# Fitting an antibody Fv to a TGS domain

A site that mixes charged side chains with exposed leucines and prolines poses two problems at once: a binder must cover the nonpolar surface while replacing the water it strips from polar groups. The TGS domain of threonine--tRNA ligase from Acidobacterium capsulatum presented such a site to an antibody Fv.

Target sequence: KQIQVTLPDGTVKTFPAGTTPFQVAESISPRLAQAAVVARIQTTQPAAATVTAGSEADSKTASEAAMYSAADPGAPRLVDLSTPLEEDVQLALLT

Starting design: VH: EVTLKESGPALVKPTQTLTLTCTFSGFSLDAFLTEVGWIRQPPGKALEWLANIDYEDTKYYNPSLKNRLTISKDTSKNQVVLTMTNMDPVDTATYYCARIKNYKYTVWGQGTMVTVSS VL: DIQMTQSPSSLSASVGDRVTITCLASEDIRKELAWYQQKPGKAPKLLIYAADKLESGVPSRFSGSGSGTDYTLTISSLQPEDFATYYCQQTYTLHDTFGGGTKVEIK

Predicted complex (target, then binder):
Amino acid sequence: KQIQVTLPDGTVKTFPAGTTPFQVAESISPRLAQAAVVARIQTTQPAAATVTAGSEADSKTASEAAMYSAADPGAPRLVDLSTPLEEDVQLALLT
Amino acid sequence: EVTLKESGPALVKPTQTLTLTCTFSGFSLDAFLTEVGWIRQPPGKALEWLANIDYEDTKYYNPSLKNRLTISKDTSKNQVVLTMTNMDPVDTATYYCARIKNYKYTVWGQGTMVTVSS
Amino acid sequence: DIQMTQSPSSLSASVGDRVTITCLASEDIRKELAWYQQKPGKAPKLLIYAADKLESGVPSRFSGSGSGTDYTLTISSLQPEDFATYYCQQTYTLHDTFGGGTKVEIK
């Protein structure tokens, strides 16, 4: 019951499912955990799935909607640092 | 392979401005939690931190030297530049640049000796 | 600013000795402490980070320990290449701070 978390530098770390972005930050450094405010996550996708996303609508409006929508699990979204991670994700820790 | 190399004058006269360039390879300064820092070491003495610049272009300066130091980066050239004004013989030291990753000084340049004398 | 007090300032030891160096922080640094080795004429080299984690490529005879304000670097069996100056550094706050150094000399 392990998940793979990909960090912004491409590093992949393995954690138990249910690990939070705060715990990921703390595993890197307590200093980072104190500085982080919010996390941006995106479910890791097969390369073929990302090709169809090249159709560009108003990226500002679409990006905001994707951040708050649960209807597209592959879209990037902002989450609290306490949000349990249950699947493989790409994770950015925003400070 | 990550490398850094310091360049600049070996001899500076009192009151002049020192400009040091750190040229690096093997990493991007825009990468997450990456910084380049400058540290000096007077002959026979301890390390003294000078300044850092991080991946978000935030600059940090030793408070005791703050008014004399300026740090900047040029990511396209893989360079970080430090200037230090009003040099004095007490500033004679070996000057190092180093890569900081996850708040640790992971790789250091070989250092360049700067002598301040008339 | 956090002050780092390193002791001893120097020590003499023989090959094979167990060597212990201490570093005291003026306040809790949450194990955000690194140890560096510097040989004469050379740049420092990272040995230990996060108080007790060994940097890749560093021999296992080096170990770190501690929490809160008190930290220790131990060399379990001193080798000829270990005669050097060692520095601790707190990495918890924005203004990085190094200890004053400990010179390890051949007896």
């Amino acid at each position: 019951k392990q998940i793979q978390v990909t960090l912004p530098d491409g590093t992949v770390k393995t954690f138990p499912a249910g690990t939070t972005p705060f715990q990921v930050a703390e595993s890197i450094s307590p200093r980072l955990a104190q500085a982080a405010v919010v996390a941006r996550i995106q479910t890791t996708q097969p390369a073929a799935a990302t090709v169809t996303a090249g159709s560009e609508a108003d990226s500002k409006t679409a990006s905001e909607a994707a951040m708050y929508s649960a209807a597209d699990p592959g879209a990037p979204r902002l989450v609290d640092l306490s949000t349990p991670l249950e699947e493989d994700v790409q994770l950015a820790l925003l400070t | 392979e990550v490398t850094l190399k310091e360049s600049g004058p070996a001899l500076v006269k009192p009151t002049q401005t020192l400009t040091l360039t750190c040229t690096f390879s093997g990493f991007s300064l825009d990468a997450f939690l990456t910084e380049v820092g400058w540290i000096r070491q007077p002959p026979g003495k301890a390390l003294e931190w000078l300044a850092n610049i991080d991946y978000e272009d935030t600059k940090y300066y030793n408070p005791s030297l703050k008014n004399r130091l300026t740090i900047s980066k040029d990511t396209s050239k893989n360079q970080v530049v430090l200037t230090m004004t009003n040099m004095d013989p007490v500033d004679t030291a070996t000057y190092y640049c180093a890569r900081i990753k996850n708040y640790k000084y992971t790789v250091w340049g070989q250092g360049t000796m700067v002598t301040v004398s008339s | 600013d956090i002050q780092m007090t390193q002791s001893p300032s120097s020590l003499s030891a023989s090959v094979g000795d167990r060597v212990t160096i201490t570093c005291l922080a003026s306040e809790d640094i949450r194990k955000e402490l690194a140890w560096y080795q510097q040989k004469p004429g050379k740049a420092p080299k990272l040995l230990i980070y996060a108080a007790d984690k060994l940097e890749s490529g560093v021999p296992s005879r080096f170990s770190g320990s501690g929490s809160g304000t008190d930290y220790t670097l131990t060399i379990s069996s001193l080798q000829p290449e270990d005669f050097a100056t060692y520095y601790c550094q707190q990495t918890y706050t924005l203004h990085d701070t190094f200890g004053g150094g400990t010179k390890v000399e051949i007896k």

All structures and effects described here were computed, and none was confirmed by experiment. Binder residues are labelled heavy or light, and unlabelled residues belong to the target. Numbering runs sequentially along each chain rather than by an antibody scheme. Each step mutated the baseline, meaning the best design up to that point.

## 1. Light R30L

Light R30 formed a salt bridge with E26 and lay against P30. Its mutation to leucine was expected to reduce affinity, and the starting design remained the baseline. No reliable pose emerged, but leucine cannot pair with a carboxylate, so loss of the salt bridge was a plausible cause.

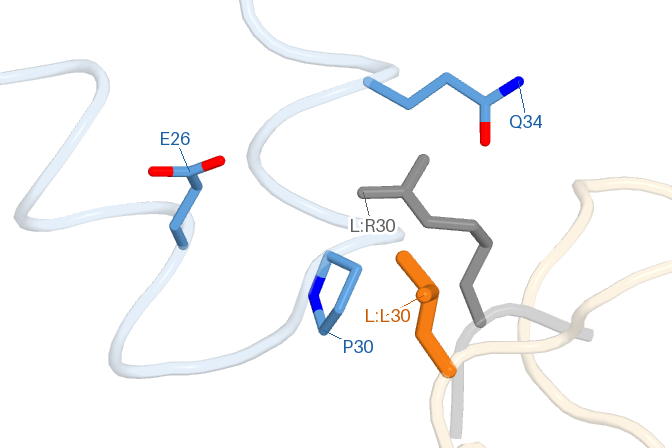
Light R30L beside target E26, P30 and Q34, with the old side chain gray, the new one orange and target residues blue. Throughout, dashed lines are the polar contacts of just the one model drawn; the description keeps to bonds found in a majority of the models.

## 2. Light T93S

Light T93 hydrogen-bonded to R31 through its own backbone. Serine here brought a predicted gain and entered the baseline. The backbone bond persisted, while heavy F32 exchanged contact with L32 for contact with D9. These changes offered no clear explanation for the gain.

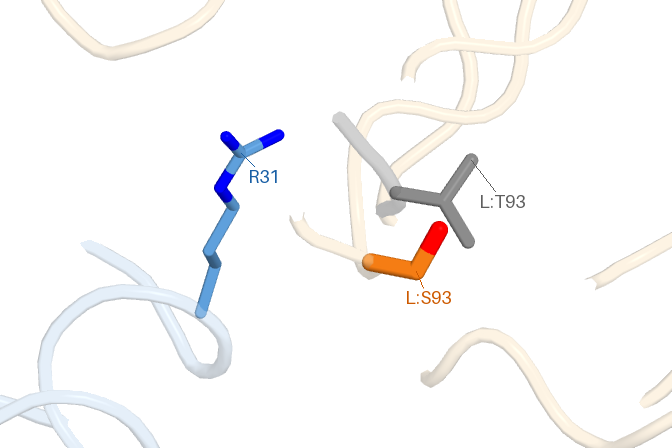
Light T93S with target R31.

## 3. Heavy I100L

Heavy I100 had no consistent contact with the target. The leucine variant was predicted to bind more tightly and became the baseline.

Heavy L100 only grazed R31, but heavy E35 gained a salt bridge to that arginine, heavy F32 returned to L32, and heavy D54 hydrogen-bonded to T95. Hydrogen bonds were lost from heavy E56 to T95 and from light E32 to S29 and the R31 backbone. Moving the side-chain branch probably acted indirectly, by resettling nearby loops.

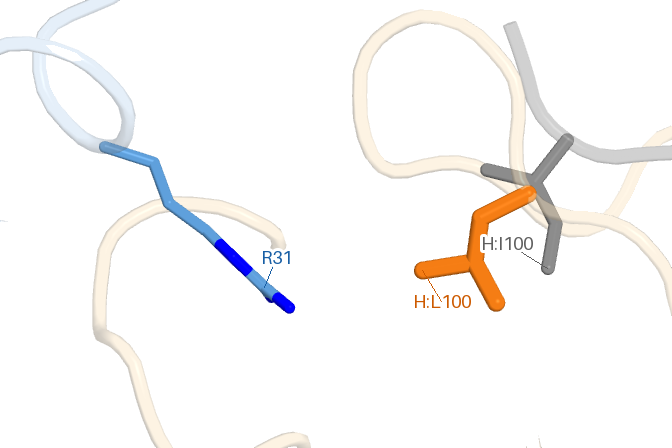
Heavy I100L with target R31.

## 4. Light S93G

Light S93, whose backbone bonded to R31, was reduced to glycine. Predicted affinity was essentially unchanged, and serine stayed. The bond survived, as suits an interaction that needs no side chain. Heavy E35 lost its salt bridge to R31 without evident net cost.

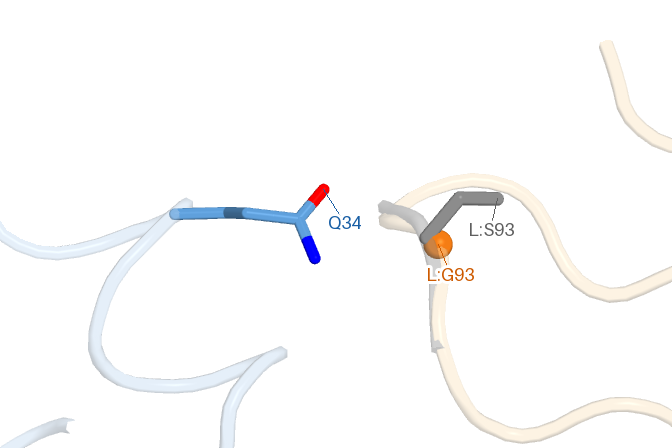
Light S93G near target Q34.

## 5. Heavy L100W / light L94M

Heavy L100 lay at the fringe of R31, and light L94 rested on Q34 and A35. Together the mutations produced a large predicted loss and were discarded. The complex could not be modelled with confidence. Tryptophan may have crowded the space around R31, although methionine could also have contributed.

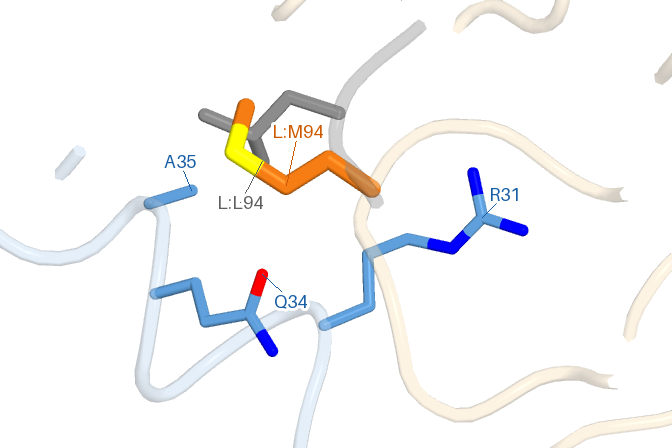
Light L94M with target R31, Q34 and A35.

## 6. Heavy Y55I/Y103F

Heavy Y55 hydrogen-bonded to the L93 backbone, while heavy Y103 covered S29, R31 and L32. The double mutant was predicted to bind more weakly, so both tyrosines stayed.

Heavy F103 kept the same partners, but heavy I55 made no lasting contact. Heavy F32 also parted from L32, and heavy T58 from T95. This pattern pointed toward the shorter side chain at heavy position 55, though neither mutation was tested alone.

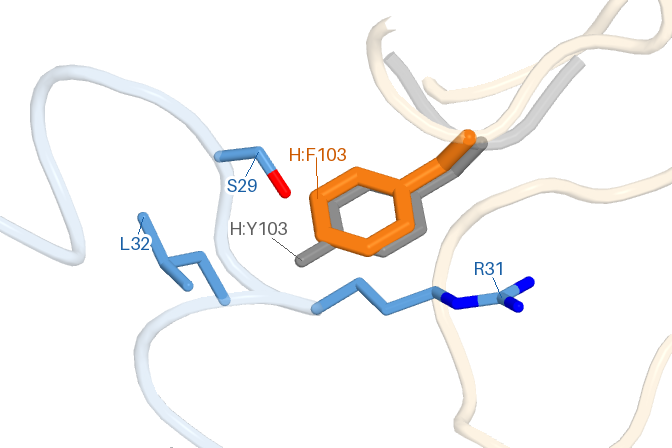
Heavy Y103F with target S29, R31 and L32.

## 7. Light E32T/S93W

Light E32 lay against P30, and light S93 made the backbone bond to R31. This pair of mutations was expected to reduce affinity sharply and was not retained. With no dependable pose, the cause remained open: a bulky indole might have displaced its loop, or threonine might have fitted poorly beside P30.

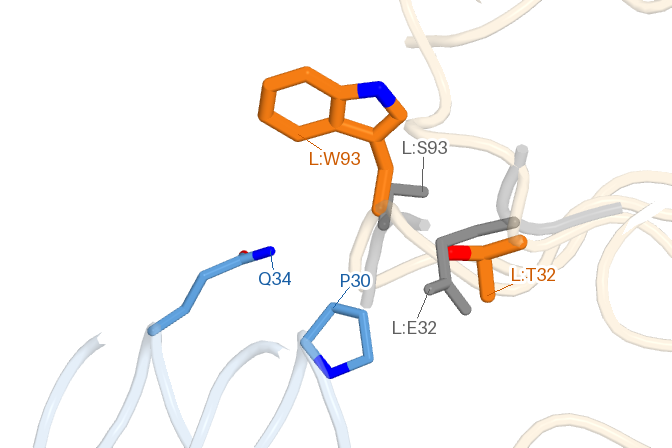
Light E32T/S93W near target P30 and Q34, with the old binder superimposed on the new pose.

## 8. Heavy N102K/K104V / light T91N

Neither heavy N102 nor heavy K104 engaged the target steadily, and light T91 only brushed R31. The three mutations were expected to enhance affinity, and all passed into the baseline.

Heavy K102 now lay along I28 and hydrogen-bonded to its backbone, whereas heavy V104 and light N91 added no contacts. Lysine suits such a spot, with a hydrocarbon stem for packing and an amine for a carbonyl. It was the likeliest contributor, although this step did not isolate it.

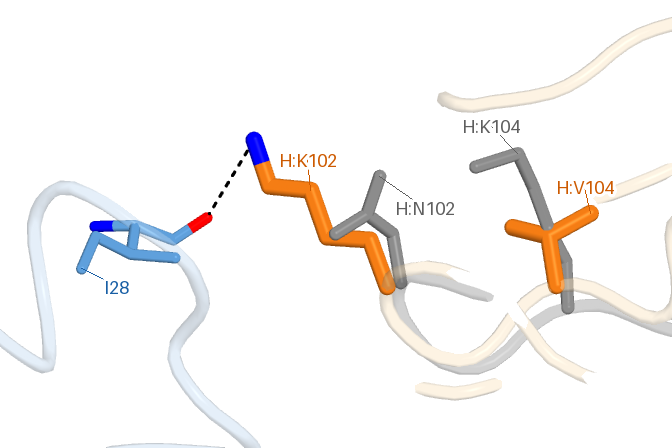
Heavy N102K/K104V with target I28.

## 9. Heavy Y103N / light L94E

Heavy Y103 spanned S29, R31 and L32, and light L94 met Q34 and A35. A large predicted loss followed their replacement, leaving the baseline unchanged. No trustworthy pose was obtained. Both mutations exchanged packing surface for polar groups that are costly to bury, and either could have been responsible.

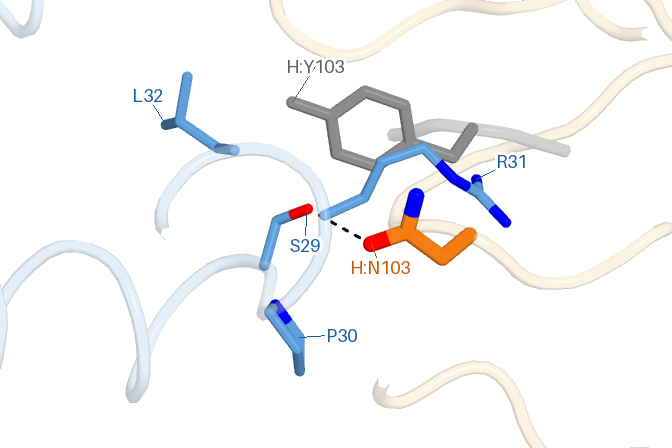
Heavy Y103N with target S29, P30, R31 and L32.

## 10. Heavy Y55W/Y103G / light S93T

Heavy Y55 bonded to the L93 backbone, heavy Y103 covered S29, R31 and L32, and the light S93 backbone bonded to R31. The triple mutant was predicted to bind about as well as the baseline and was not adopted.

Heavy W55 settled against L32 and T95, heavy L33 reached I28, and heavy E56 met T95. Light T93 kept the backbone bond. Heavy G103, however, scarcely reached R31, and heavy K102 left I28. Favorable and unfavorable changes may have cancelled.

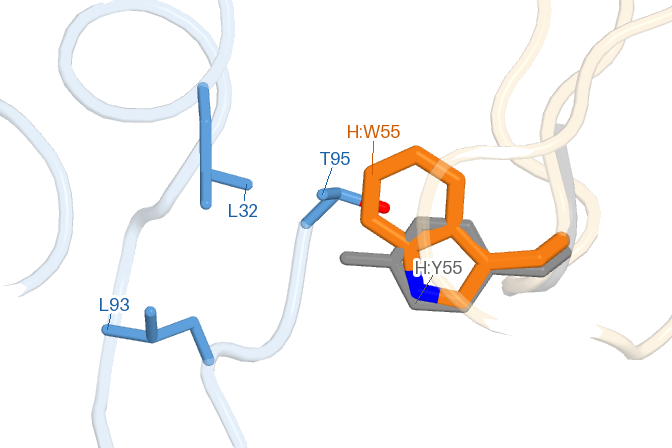
Heavy Y55W with target L32, L93 and T95.

## 11. Heavy Y55W / light S93T

Heavy Y55 and light S93, hydrogen-bonded to L93 and R31 respectively, were mutated again, now with heavy Y103 intact. The result was a predicted gain and a new baseline.

Heavy W55 traded the hydrogen bond for packing against L32 and T95, while light T93 preserved its backbone bond. The broad indole plausibly suited this surface, but the two mutations were not separated. This design differed from that of step 10 only at heavy position 103, where the predictions therefore favored tyrosine over glycine.

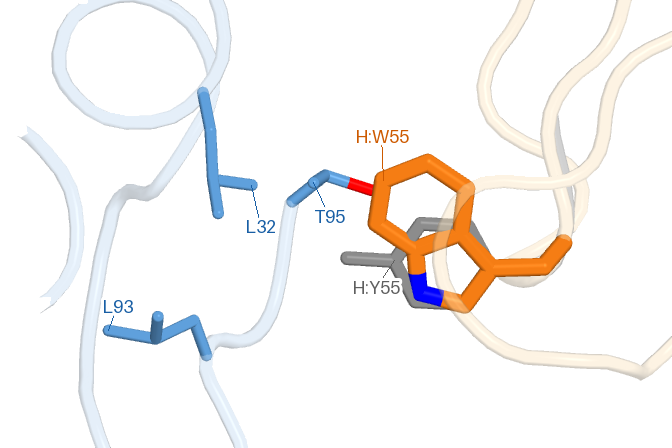
Heavy Y55W beside target L32, L93 and T95.

## 12. Heavy Y103W / light E32H/N91Q

Heavy Y103 lay over S29, R31 and L32, light E32 touched P30, and light N91 skimmed R31. The variant was predicted to bind much more weakly and was set aside.

Each new residue kept its predecessor's partners, yet heavy K102 lost both its packing and its hydrogen bond at I28. Larger side chains may have pushed the lysine out of position, though no single mutation could be blamed.

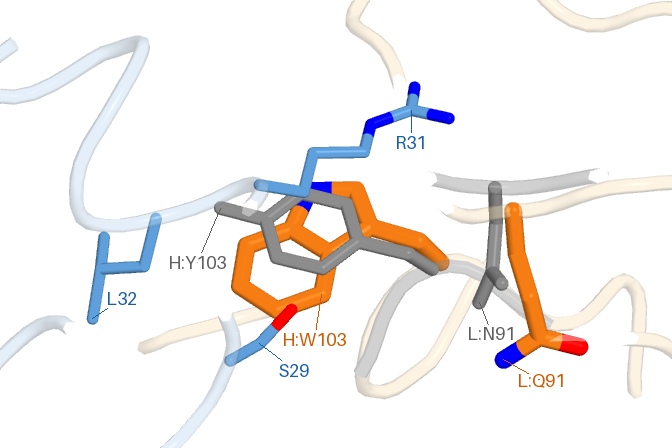
Heavy Y103W / light N91Q with target S29, R31 and L32.

## 13. Light Y92V

Light Y92 leaned on P30 and used its backbone to bond to Q34. Valine left predicted affinity about the same, and tyrosine was kept. Both interactions persisted, and light R30 added packing against E26. A smaller nonpolar side chain apparently sufficed beside the proline.

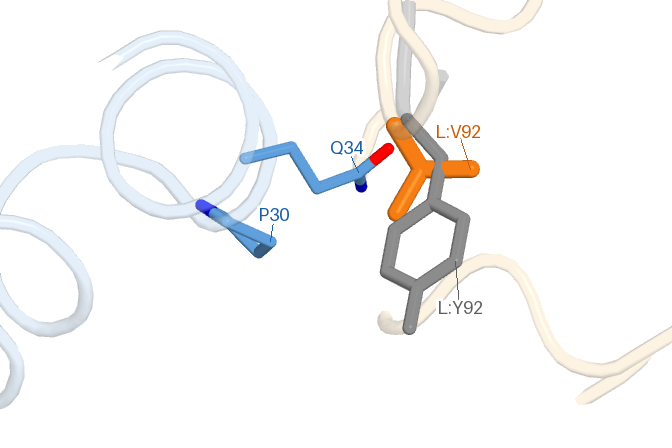
Light Y92V with target P30 and Q34.

## 14. Heavy D54N / light L94Y

Heavy D54 hydrogen-bonded to T95, and light L94 sat against Q34 and A35. These mutations were expected to reduce affinity greatly, so the baseline stood.

Heavy N54 kept its bond, while light Y94 shifted to R31 and A35. Heavy W55 lost its packing with T95 and heavy T58 its hydrogen bonds there, although heavy E56 gained bonds to T95 and contact with target L94. Either the added ring or the removed charge may have disturbed the fit, and the new contacts evidently did not compensate.

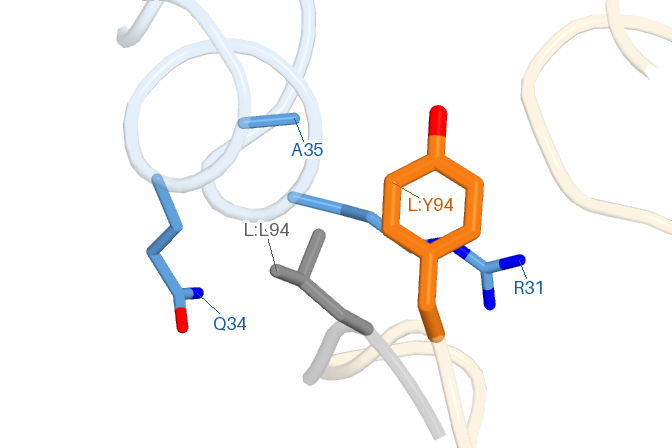
Light L94Y with target R31, Q34 and A35.

## 15. Light E32L/Y92G

Light E32 and light Y92 both touched P30, and the latter also made a backbone bond to Q34. Mutating them gave a predicted loss, and neither change was kept. Light L32 still met P30, but light G92 retained only the backbone bond. Since valine had been tolerated at that position, uncovering the proline was a reasonable explanation, though removing the glutamate might also have mattered.

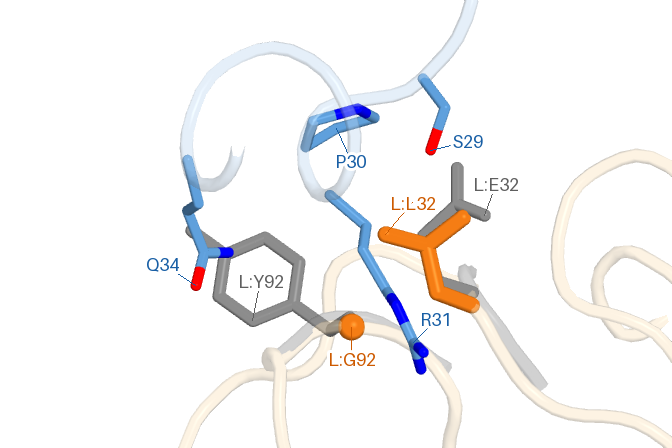
Light E32L/Y92G with target S29, P30, R31 and Q34.

## 16. Heavy K102N

Heavy K102 lay along I28 and bonded to its backbone. With the original asparagine restored, the design was predicted to bind far more weakly, and lysine stayed.

Heavy N102 had no stable target contact. Heavy F32 and heavy W55 also left L32, and heavy D54 lost its bond to T95. New hydrogen bonds from heavy E56 to T95 and light E32 to S29 did not make up the difference. This single mutation isolated the lysine's predicted value, which probably came from its longer reach.

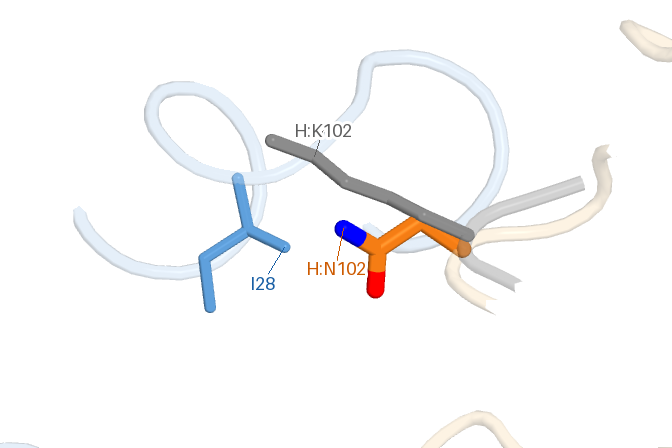
Heavy K102N with target I28.

## 17. Heavy W55Y/Y103G / light N91S

Heavy W55 covered L32 and T95, heavy Y103 spanned S29, R31 and L32, and light N91 grazed R31. The combination was expected to reduce affinity and was dropped.

Heavy Y55 recovered its bond to the L93 backbone, while heavy G103 and light S91 made only marginal contact with R31. Heavy K102 moved from I28 to S29. As in step 10, removal of the heavy Y103 ring coincided with a displaced lysine, suggesting that the ring helped position its neighbor.

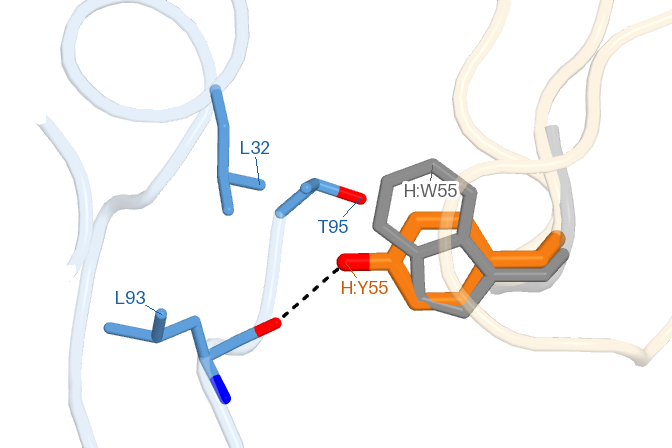
Heavy W55Y with target L32, L93 and T95.

## 18. Light Y92S/T93N/D96Y

Light Y92 touched P30, the backbones of light Y92 and light T93 bonded to Q34 and R31 respectively, and light D96 formed a salt bridge with R31. The outcome was a predicted loss, and the baseline was retained.

Both backbone bonds survived, but light S92 no longer covered P30. Light Y96 replaced the salt bridge with a hydrogen bond and packing, and heavy Y60 and light L94 also closed on R31. Heavy L33 left L32, and heavy K102 lost its bond to I28. Neutral contacts may have been a poor substitute for a countercharge, although the three mutations were not separated.

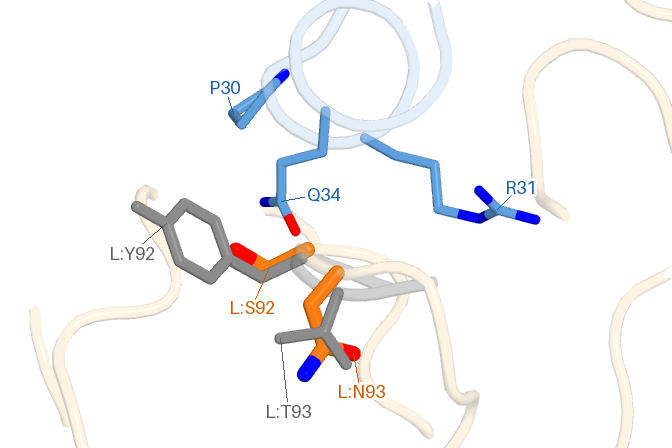
Light Y92S/T93N with target P30, R31 and Q34.

## The resulting design

The best design came from step 11 and was predicted to bind far more tightly than the start. It carried heavy Y55W/I100L/N102K/K104V and light T91N, light position 93 having returned to threonine.

Final design: VH: EVTLKESGPALVKPTQTLTLTCTFSGFSLDAFLTEVGWIRQPPGKALEWLANIDWEDTKYYNPSLKNRLTISKDTSKNQVVLTMTNMDPVDTATYYCARLKKYVYTVWGQGTMVTVSS VL: DIQMTQSPSSLSASVGDRVTITCLASEDIRKELAWYQQKPGKAPKLLIYAADKLESGVPSRFSGSGSGTDYTLTISSLQPEDFATYYCQQNYTLHDTFGGGTKVEIK

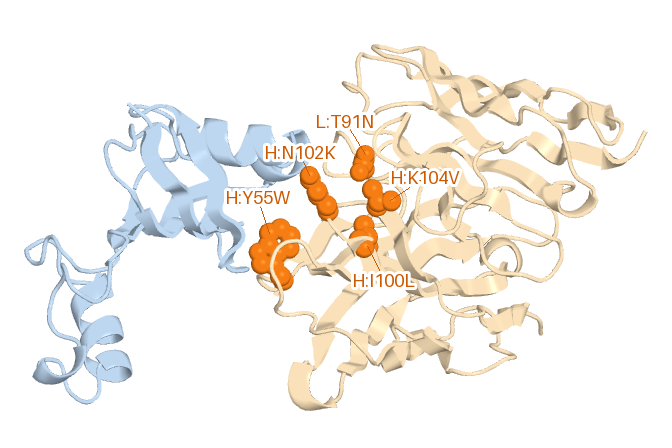
The whole final complex, with the target pale blue, the binder pale orange and side chains that differ from the start as orange spheres.

## What this target wants from a binder

On the heavy chain, the predictions favored a long hydrogen-bond donor, heavy K102, reaching I28, with heavy Y103 beside it over S29, R31 and L32. Heavy F32, heavy L33 and heavy W55 supplied nonpolar cover for L32, while heavy D54 and heavy T58 offered polar partners to T95. Leucine was preferred to isoleucine at heavy position 100 despite little direct contact.

On the light chain, the favored designs matched charges, pairing light R30 with E26 and light D96 with R31. They kept light E32 beside P30 and the aliphatic light L94 against Q34 and A35. Light position 92 accepted tyrosine or valine against the proline, and light position 93, which bonded through its backbone, tolerated small residues.

The predictions argued most directly against swapping heavy K102 for the shorter asparagine or light R30 for the uncharged leucine. Combined mutations also cautioned, less specifically, against removing the heavy Y103 ring, neutralizing light D96, replacing light E32 or light L94, and crowding tryptophan around R31.